Student: The target is a metal-sensitive transcriptional regulator from Methylobacterium.

Target sequence: MIRRLGRIEGQVRGLRAMVEADRHCLDEIQQIRAMTAALREVGLLIIDQHVTEGLRLAARDQDREAVMADLLRVLRAAMAEAG

Starting minibinder: SEEELEELEREVREVIREIKEEGENPSVLRHARKAERIIIKVRRGEISPDEAIDILLKIMHSLVKELRRGSKVMRRIVRRLMRVIDRFMTYLSR

Modelled complex:
Amino acid sequence: MIRRLGRIEGQVRGLRAMVEADRHCLDEIQQIRAMTAALREVGLLIIDQHVTEGLRLAARDQDREAVMADLLRVLRAAMAEAG
Amino acid sequence: SEEELEELEREVREVIREIKEEGENPSVLRHARKAERIIIKVRRGEISPDEAIDILLKIMHSLVKELRRGSKVMRRIVRRLMRVIDRFMTYLSR
Repeated sequence: MIRRLGRIEGQVRGLRAMVEADRHCLDEIQQIRAMTAALREVGLLIIDQHVTEGLRLAARDQDREAVMADLLRVLRAAMAEAG
Repeated sequence: SEEELEELEREVREVIREIKEEGENPSVLRHARKAERIIIKVRRGEISPDEAIDILLKIMHSLVKELRRGSKVMRRIVRRLMRVIDRFMTYLSR
């Protein structure tokens, strides 16, 4: 995850350089599309890791109701129409 | 109520139809059919609500992974399936 965020930081710097150099707008839009996809993947990975741990905890019957409620909150965030 | 369960079953079948029409995604289709089977098993008393919720959460988790790689249209269908499953889990929690 941290490595993916580092790549996205570099992509933001690259976009800034394109704007400063007055690059063609299609190059800038393509860079934005790449960054958007990378951020979406990080968001889904965060959700994936949280749900994996929550299912492990729920299987052990430790505070199951609270764990399940939290998992549902997180999964409902993933169901939101965000692209 | 039995009417709610029948409606949920009907909605899952509609989603299965949409998955097939979009061009088969075997993984998404398998998860949709498993959700349908769980609704049927609950109606028949073959599994407990808690058991069903555990399985449905694993299905939801697998569907999150499908959101990472599907077409725009397939991702919308996956989200619709996730909403039906969420309503089913809410029904089971009552």

The structures and effects we discuss are a model's predictions, plausible but untested by experiment.

What does R76K do? The binder's Arg76, in helix 4, has no lasting contact with the target.

Tutor: It is predicted to be harmless. Lysine keeps the charge and makes no lasting contact either. The starting design remains the parent.

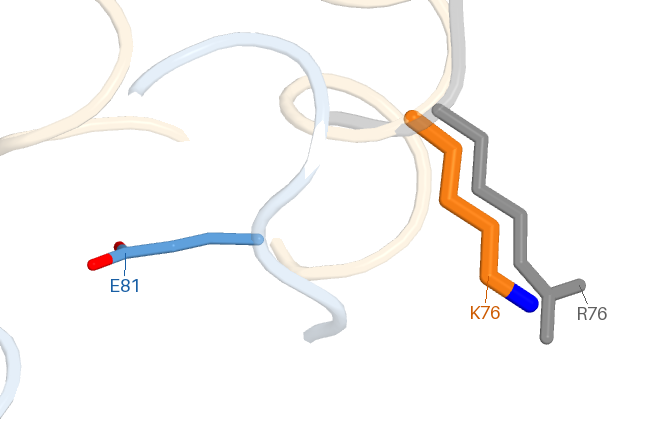
R76K near the target's Glu81, with the old side chain gray, the new one orange and target residues blue. The close-ups each come from a single predicted structure, whose polar contacts are dashed; the text counts only contacts that most of the models share.

Student: And R13A/I38T/T90S? Of these, only Thr90 engages the target, hydrogen bonding to its Arg76.

Tutor: The variant scores level with the parent and is set aside. Serine retains the hydroxyl and the bond, while the other new residues stay off the interface.

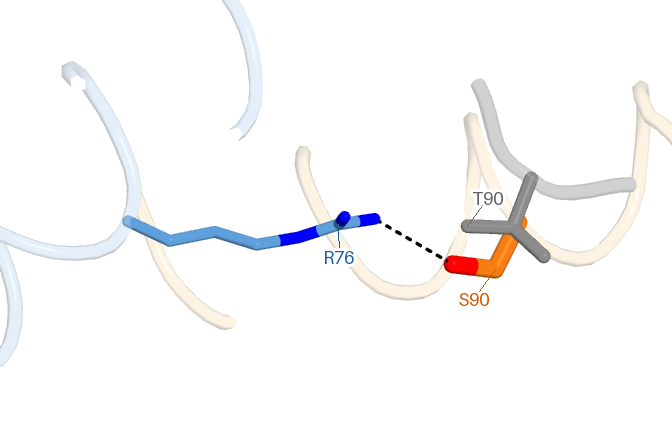
T90S with the target's Arg76.

Student: K58M/L67W changes helix 3, where Lys58 has no steady partner and Leu67 rests against the target's Leu44.

Tutor: This is expected to be a weaker binder, with no reliable placement on the target. Tryptophan may be too bulky, but the mutations cannot be judged separately.

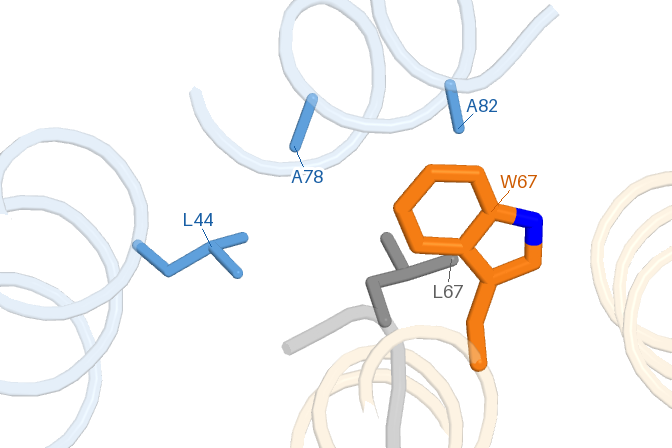
L67W with the target's Leu44, Ala78 and Ala82.

Student: What about K65N? Lys65 lies against the target's Asp48.

Tutor: It is predicted to be harmless, though not kept. Asparagine only grazes Asp48, so the lysine's contact seems dispensable.

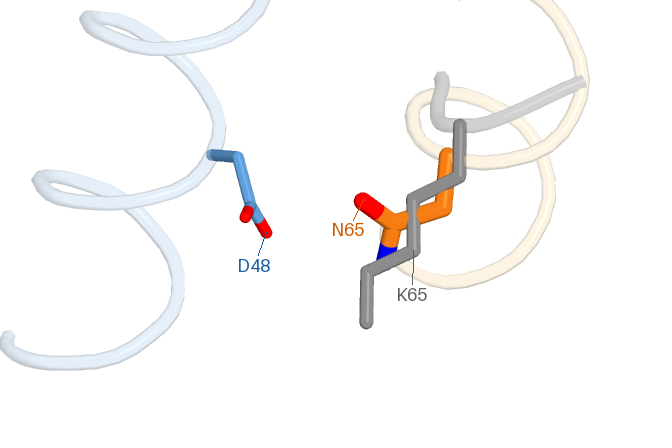
K65N beside the target's Asp48.

Student: In D50Y/L57V/R75T, Asp50 has no steady contact, Leu57 touches the target's Met68, and Arg75 sits near the target's similarly charged Arg40.

Tutor: It scores alongside the parent, which stays. Val57 reaches the target's Met68 and Leu72, and the like-charge pairing disappears, but the binder's Val64 leaves the target's Ile47. Gains and losses may cancel.

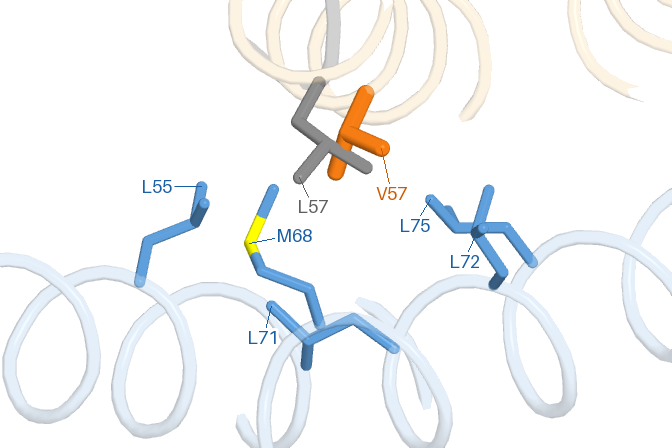
L57V among the target's Leu55, Met68, Leu71, Leu72 and Leu75.

Student: How does D86E fare? Asp86 forms a salt bridge with the target's Arg76 and also touches its Met79.

Tutor: The prediction is harmless, so the parent stands. Glutamate preserves these contacts, suggesting that either acid suits the site.

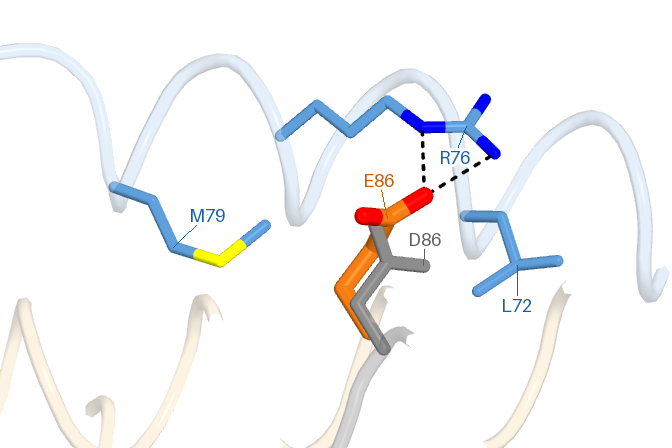
D86E with the target's Leu72, Arg76 and Met79.

Student: L67A/R79Y replaces Leu67, against the target's Leu44, and Arg79, against its Glu81.

Tutor: That scores below the parent, and its position on the target is uncertain. Alanine removes hydrophobic surface and tyrosine removes a positive charge; either could matter.

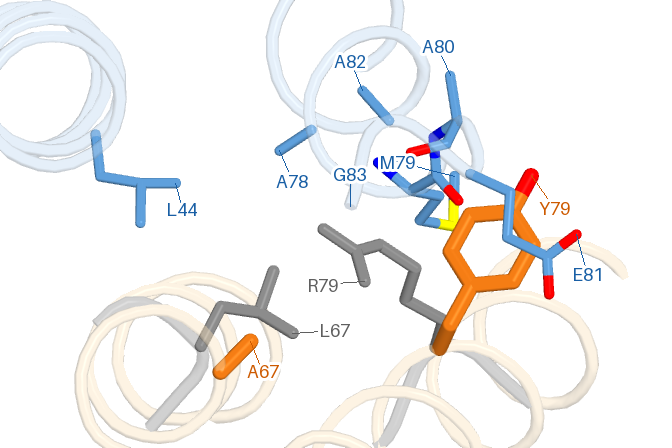
L67A/R79Y laid onto the parent's pose, near the target's Leu44, Met79 and Glu81.

Student: And M82F? Met82, in helix 4, leans on the target's Met79.

Tutor: It is expected to be a much stronger binder and becomes the parent. Phe82 meets the target's Leu75, Arg76 and Met79, and the binder's Leu57 gains the target's Leu71 and Leu75, although Met60 loses contacts. The broad, rigid ring probably fills this largely hydrophobic patch better than flexible methionine.

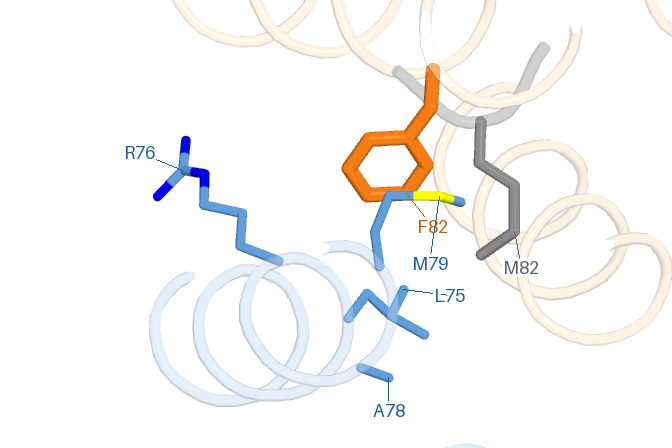
M82F with the target's Leu75, Arg76, Ala78 and Met79.

Student: D54I replaces an aspartate that forms a salt bridge with the target's Arg64. What follows?

Tutor: It scores about even and is not adopted. Ile54 and its neighbor Ile53 settle against the target's Met68, perhaps making up for the lost bridge.

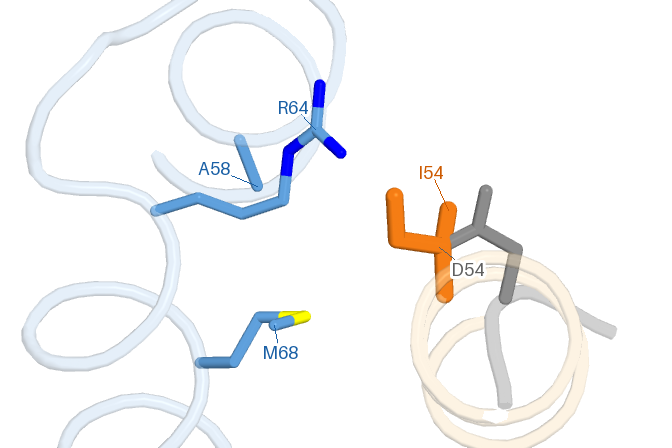
D54I with the target's Ala58, Arg64 and Met68.

Student: What about F82L, at the ring touching the target's Leu75, Arg76 and Met79?

Tutor: That is predicted to be very harmful. Leucine retains only Met79. Since methionine also covers less, hydrophobicity alone seems insufficient here; the ring's size and shape probably count.

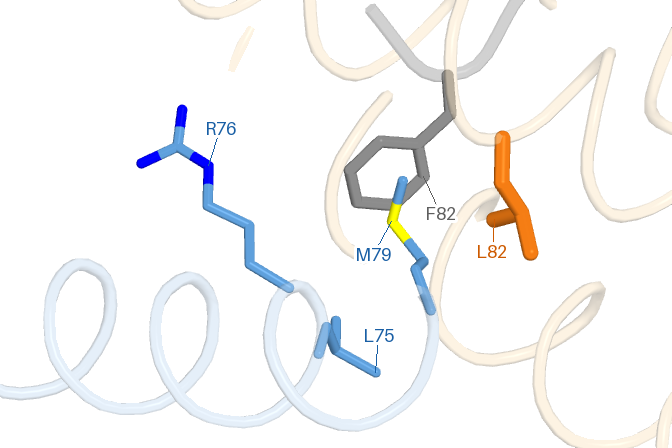
F82L with the target's Leu75, Arg76 and Met79.

Student: Consider L57I/M60H/R68I. Leu57 nestles among the target's Leu55, Met68, Leu71 and Leu75. Met60 touches the target's Leu72, and the loop residue Arg68 pairs with its Glu41 and touches its Leu44.

Tutor: It scores far below the parent, with no dependable arrangement of the complex. Polar histidine beside a leucine, or the loss of the salt bridge, could be responsible, but no mutation is isolated.

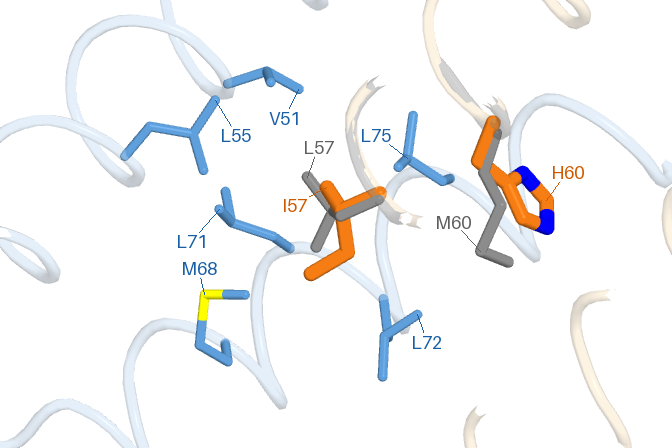
L57I and M60H laid onto the parent's pose, near the target's Leu55, Met68, Leu72 and Leu75.

Student: And L63F/F82V? Leu63 just brushes the target's Met79, while Phe82 covers that residue and its Leu75 and Arg76.

Tutor: A much weaker binder is expected, and its placement is unresolved. Shrinking residue 82 is a plausible cause, given F82L, though Phe63 may contribute.

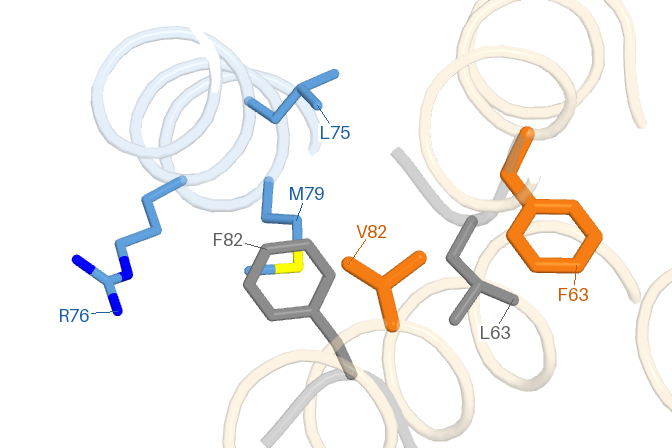
L63F/F82V with the target's Leu75, Arg76 and Met79.

Student: L57F/R68K/R79Y alters Leu57 in the target's hydrophobic cluster, Arg68 at its Glu41 and Leu44, and Arg79, now against its Met79.

Tutor: The combination is predicted to be very harmful and yields no trustworthy pose. R79Y has appeared in another such variant, which raises suspicion without proving anything.

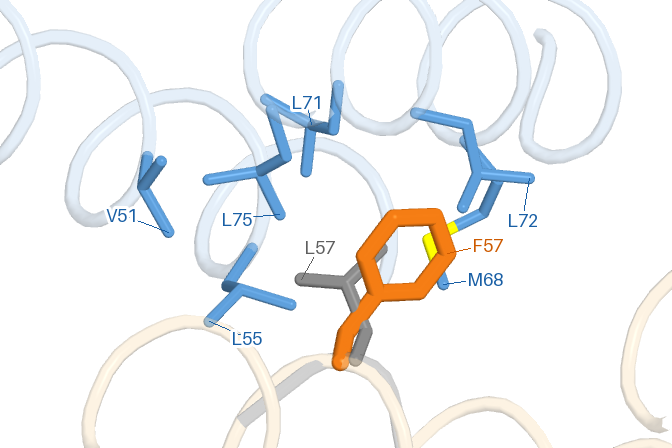
L57F laid onto the parent's pose, among the target's Val51, Leu55, Met68 and Leu75.

Student: What does R79H do alone, replacing that arginine against the target's Met79?

Tutor: It scores far below the parent and cannot be placed with confidence. Arginine's length or charge may matter near the target's C-terminus, though its modest contact does not explain so large a drop.

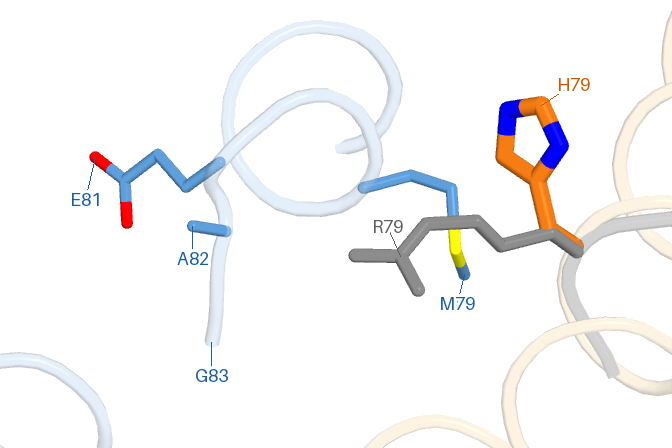
R79H laid onto the parent's pose, near the target's Met79, Glu81, Ala82 and Gly83.

Student: How about D50E/L57F? Asp50 now holds the target's Arg64 through a salt bridge and a backbone hydrogen bond, and Leu57 sits in the cluster around its Met68.

Tutor: This is expected to be a weaker binder. Phe57 adds the target's Val51 and Leu72, but Glu50 lets go of Arg64, and the binder's Lys58 and His61 lose packing. The ring may crowd its neighbors, or the lost bridge may be the cost.

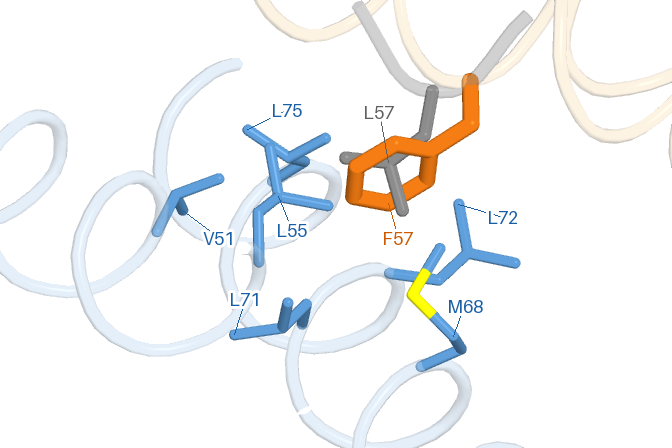
L57F among the target's Val51, Leu55, Met68, Leu71, Leu72 and Leu75.

Student: In D54I/L67V/R75Q, Asp54 bridges to the target's Arg64, Leu67 now touches its Met79, and Arg75 has no steady partner.

Tutor: The variant scores above the parent and replaces it. Val67 keeps the target's Met79, which the binder's Val64 now joins, and Ile53 gains the target's Met68. Ile54 makes only glancing contact, and Gln75 nothing lasting. D54I alone is neutral, so the benefit probably involves the other mutations, perhaps through closer seating around Met79.

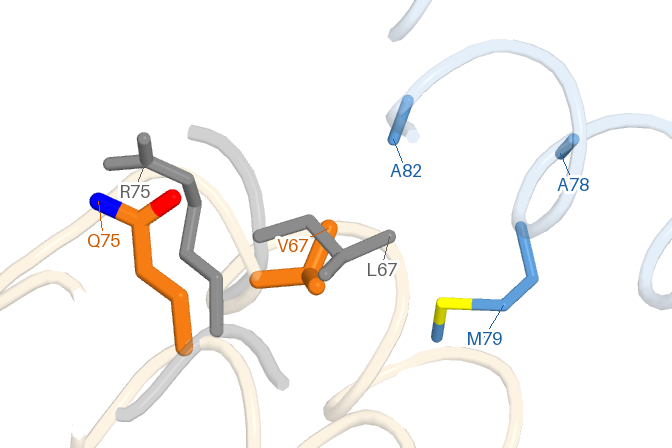
L67V and R75Q with the target's Ala78, Met79 and Ala82.

Student: And I53E/L57I? Ile53 touches the target's Met68, while Leu57 touches its Leu55, Met68, Leu71 and Leu72.

Tutor: The pair is predicted to be helpful and becomes the parent. Glu53 forms a salt bridge with the target's Arg64, the binder's Asp50 re-engages that arginine, and Ile57 adds the target's Leu75. Charge pairing and hydrophobic fit may both contribute. Isoleucine at 57 is evidently acceptable in this setting, despite L57I/M60H/R68I.

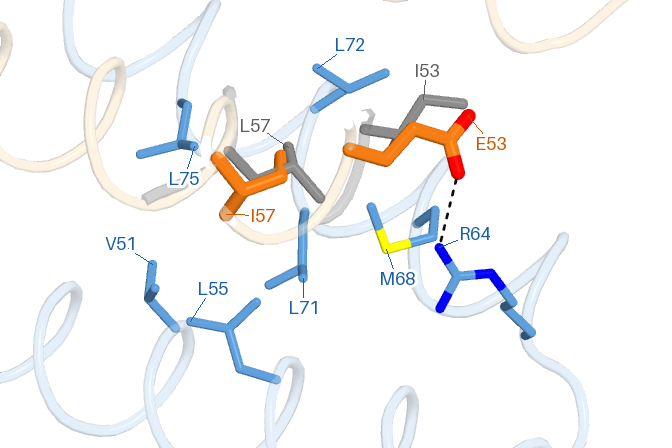
I53E/L57I with the target's Leu55, Arg64, Met68, Leu72 and Leu75.

Student: What about R79F? Arg79 lies against the target's Met79 and hydrogen bonds to the backbone of its Ala82.

Tutor: It scores below the parent. Phenylalanine keeps the Met79 contact, but its ring cannot donate the hydrogen bond. Together with the histidine and tyrosine variants, this suggests that a long, positive side chain suits the site better than a ring.

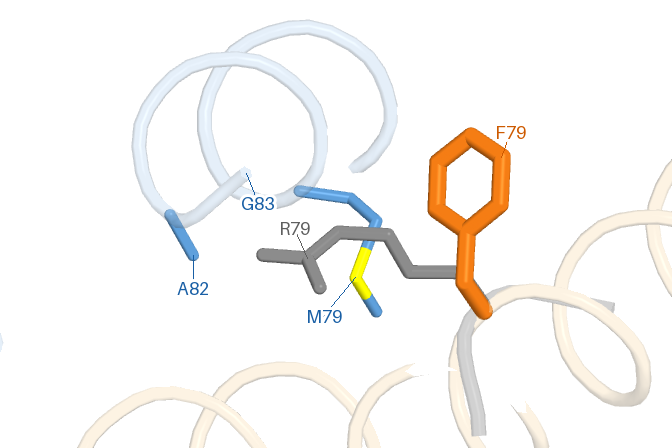
R79F with the target's Met79, Ala82 and Gly83.

Student: And I57Q? Ile57 is surrounded by the target's Leu55, Met68, Leu71, Leu72 and Leu75.

Tutor: A much weaker binder is expected, with no convincing pose. Burying a polar amide among these hydrophobic side chains would likely strip its water without supplying hydrogen-bond partners.

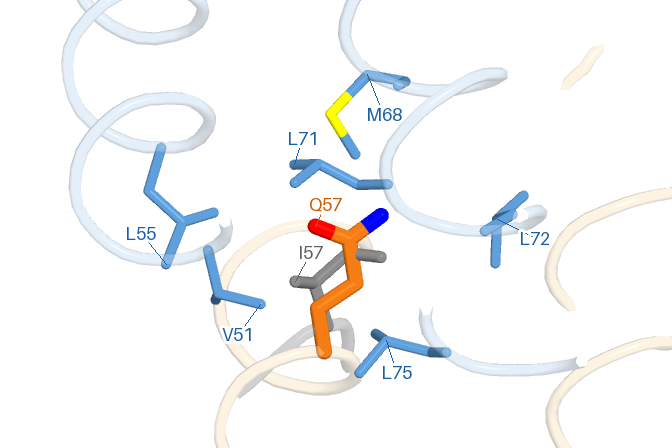
I57Q laid onto the parent's pose, among the target's Leu55, Met68, Leu71, Leu72 and Leu75.

Student: Which design comes out best overall?

Tutor: The one carrying I53E/D54I/L57I/L67V/R75Q/M82F. It scores far above the start, and its interface is predicted with confidence.

Final sequence: SEEELEELEREVREVIREIKEEGENPSVLRHARKAERIIIKVRRGEISPDEAEIILIKIMHSLVKEVRRGSKVMQRIVRRLFRVIDRFMTYLSR

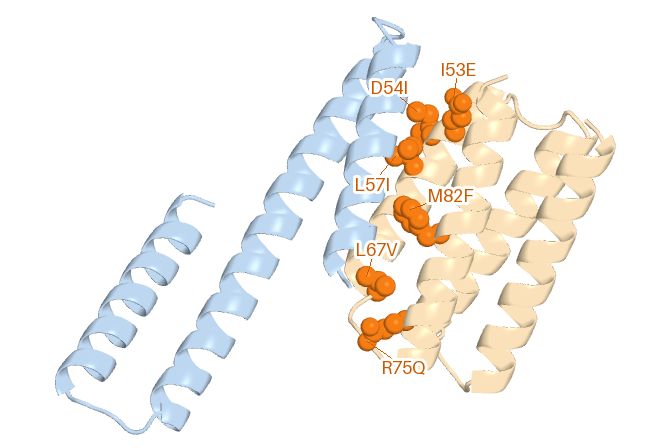
The final complex, with the target pale blue, the binder pale orange and side chains that differ from the start as orange spheres.

Student: So what does this target want from a binder?

Tutor: The predictions favor hydrophobic packing from helices 3 and 4, edged by charge pairs. Binder position 82 does best with phenylalanine against the target's Leu75, Arg76 and Met79. Position 57 suits an aliphatic residue such as isoleucine among the target's Leu55, Met68, Leu71, Leu72 and Leu75. The binder's Met60 covers the target's Leu72, and its Val64 and Val67 meet the target's Met79.

At the edges, the predictions favor the binder's Asp50 and Glu53 facing the target's Arg64, either acid at 86 facing the target's Arg76, and arginine at 79 reaching the backbone of the target's Ala82. The binder's His61 also hydrogen bonds to the target's Asp48, but is never varied.

They argue against smaller aliphatic residues at 82, a polar one at 57 and rings at 79. Phenylalanine at 57 and tryptophan or alanine at 67 also look unfavorable, though each appears only alongside other mutations.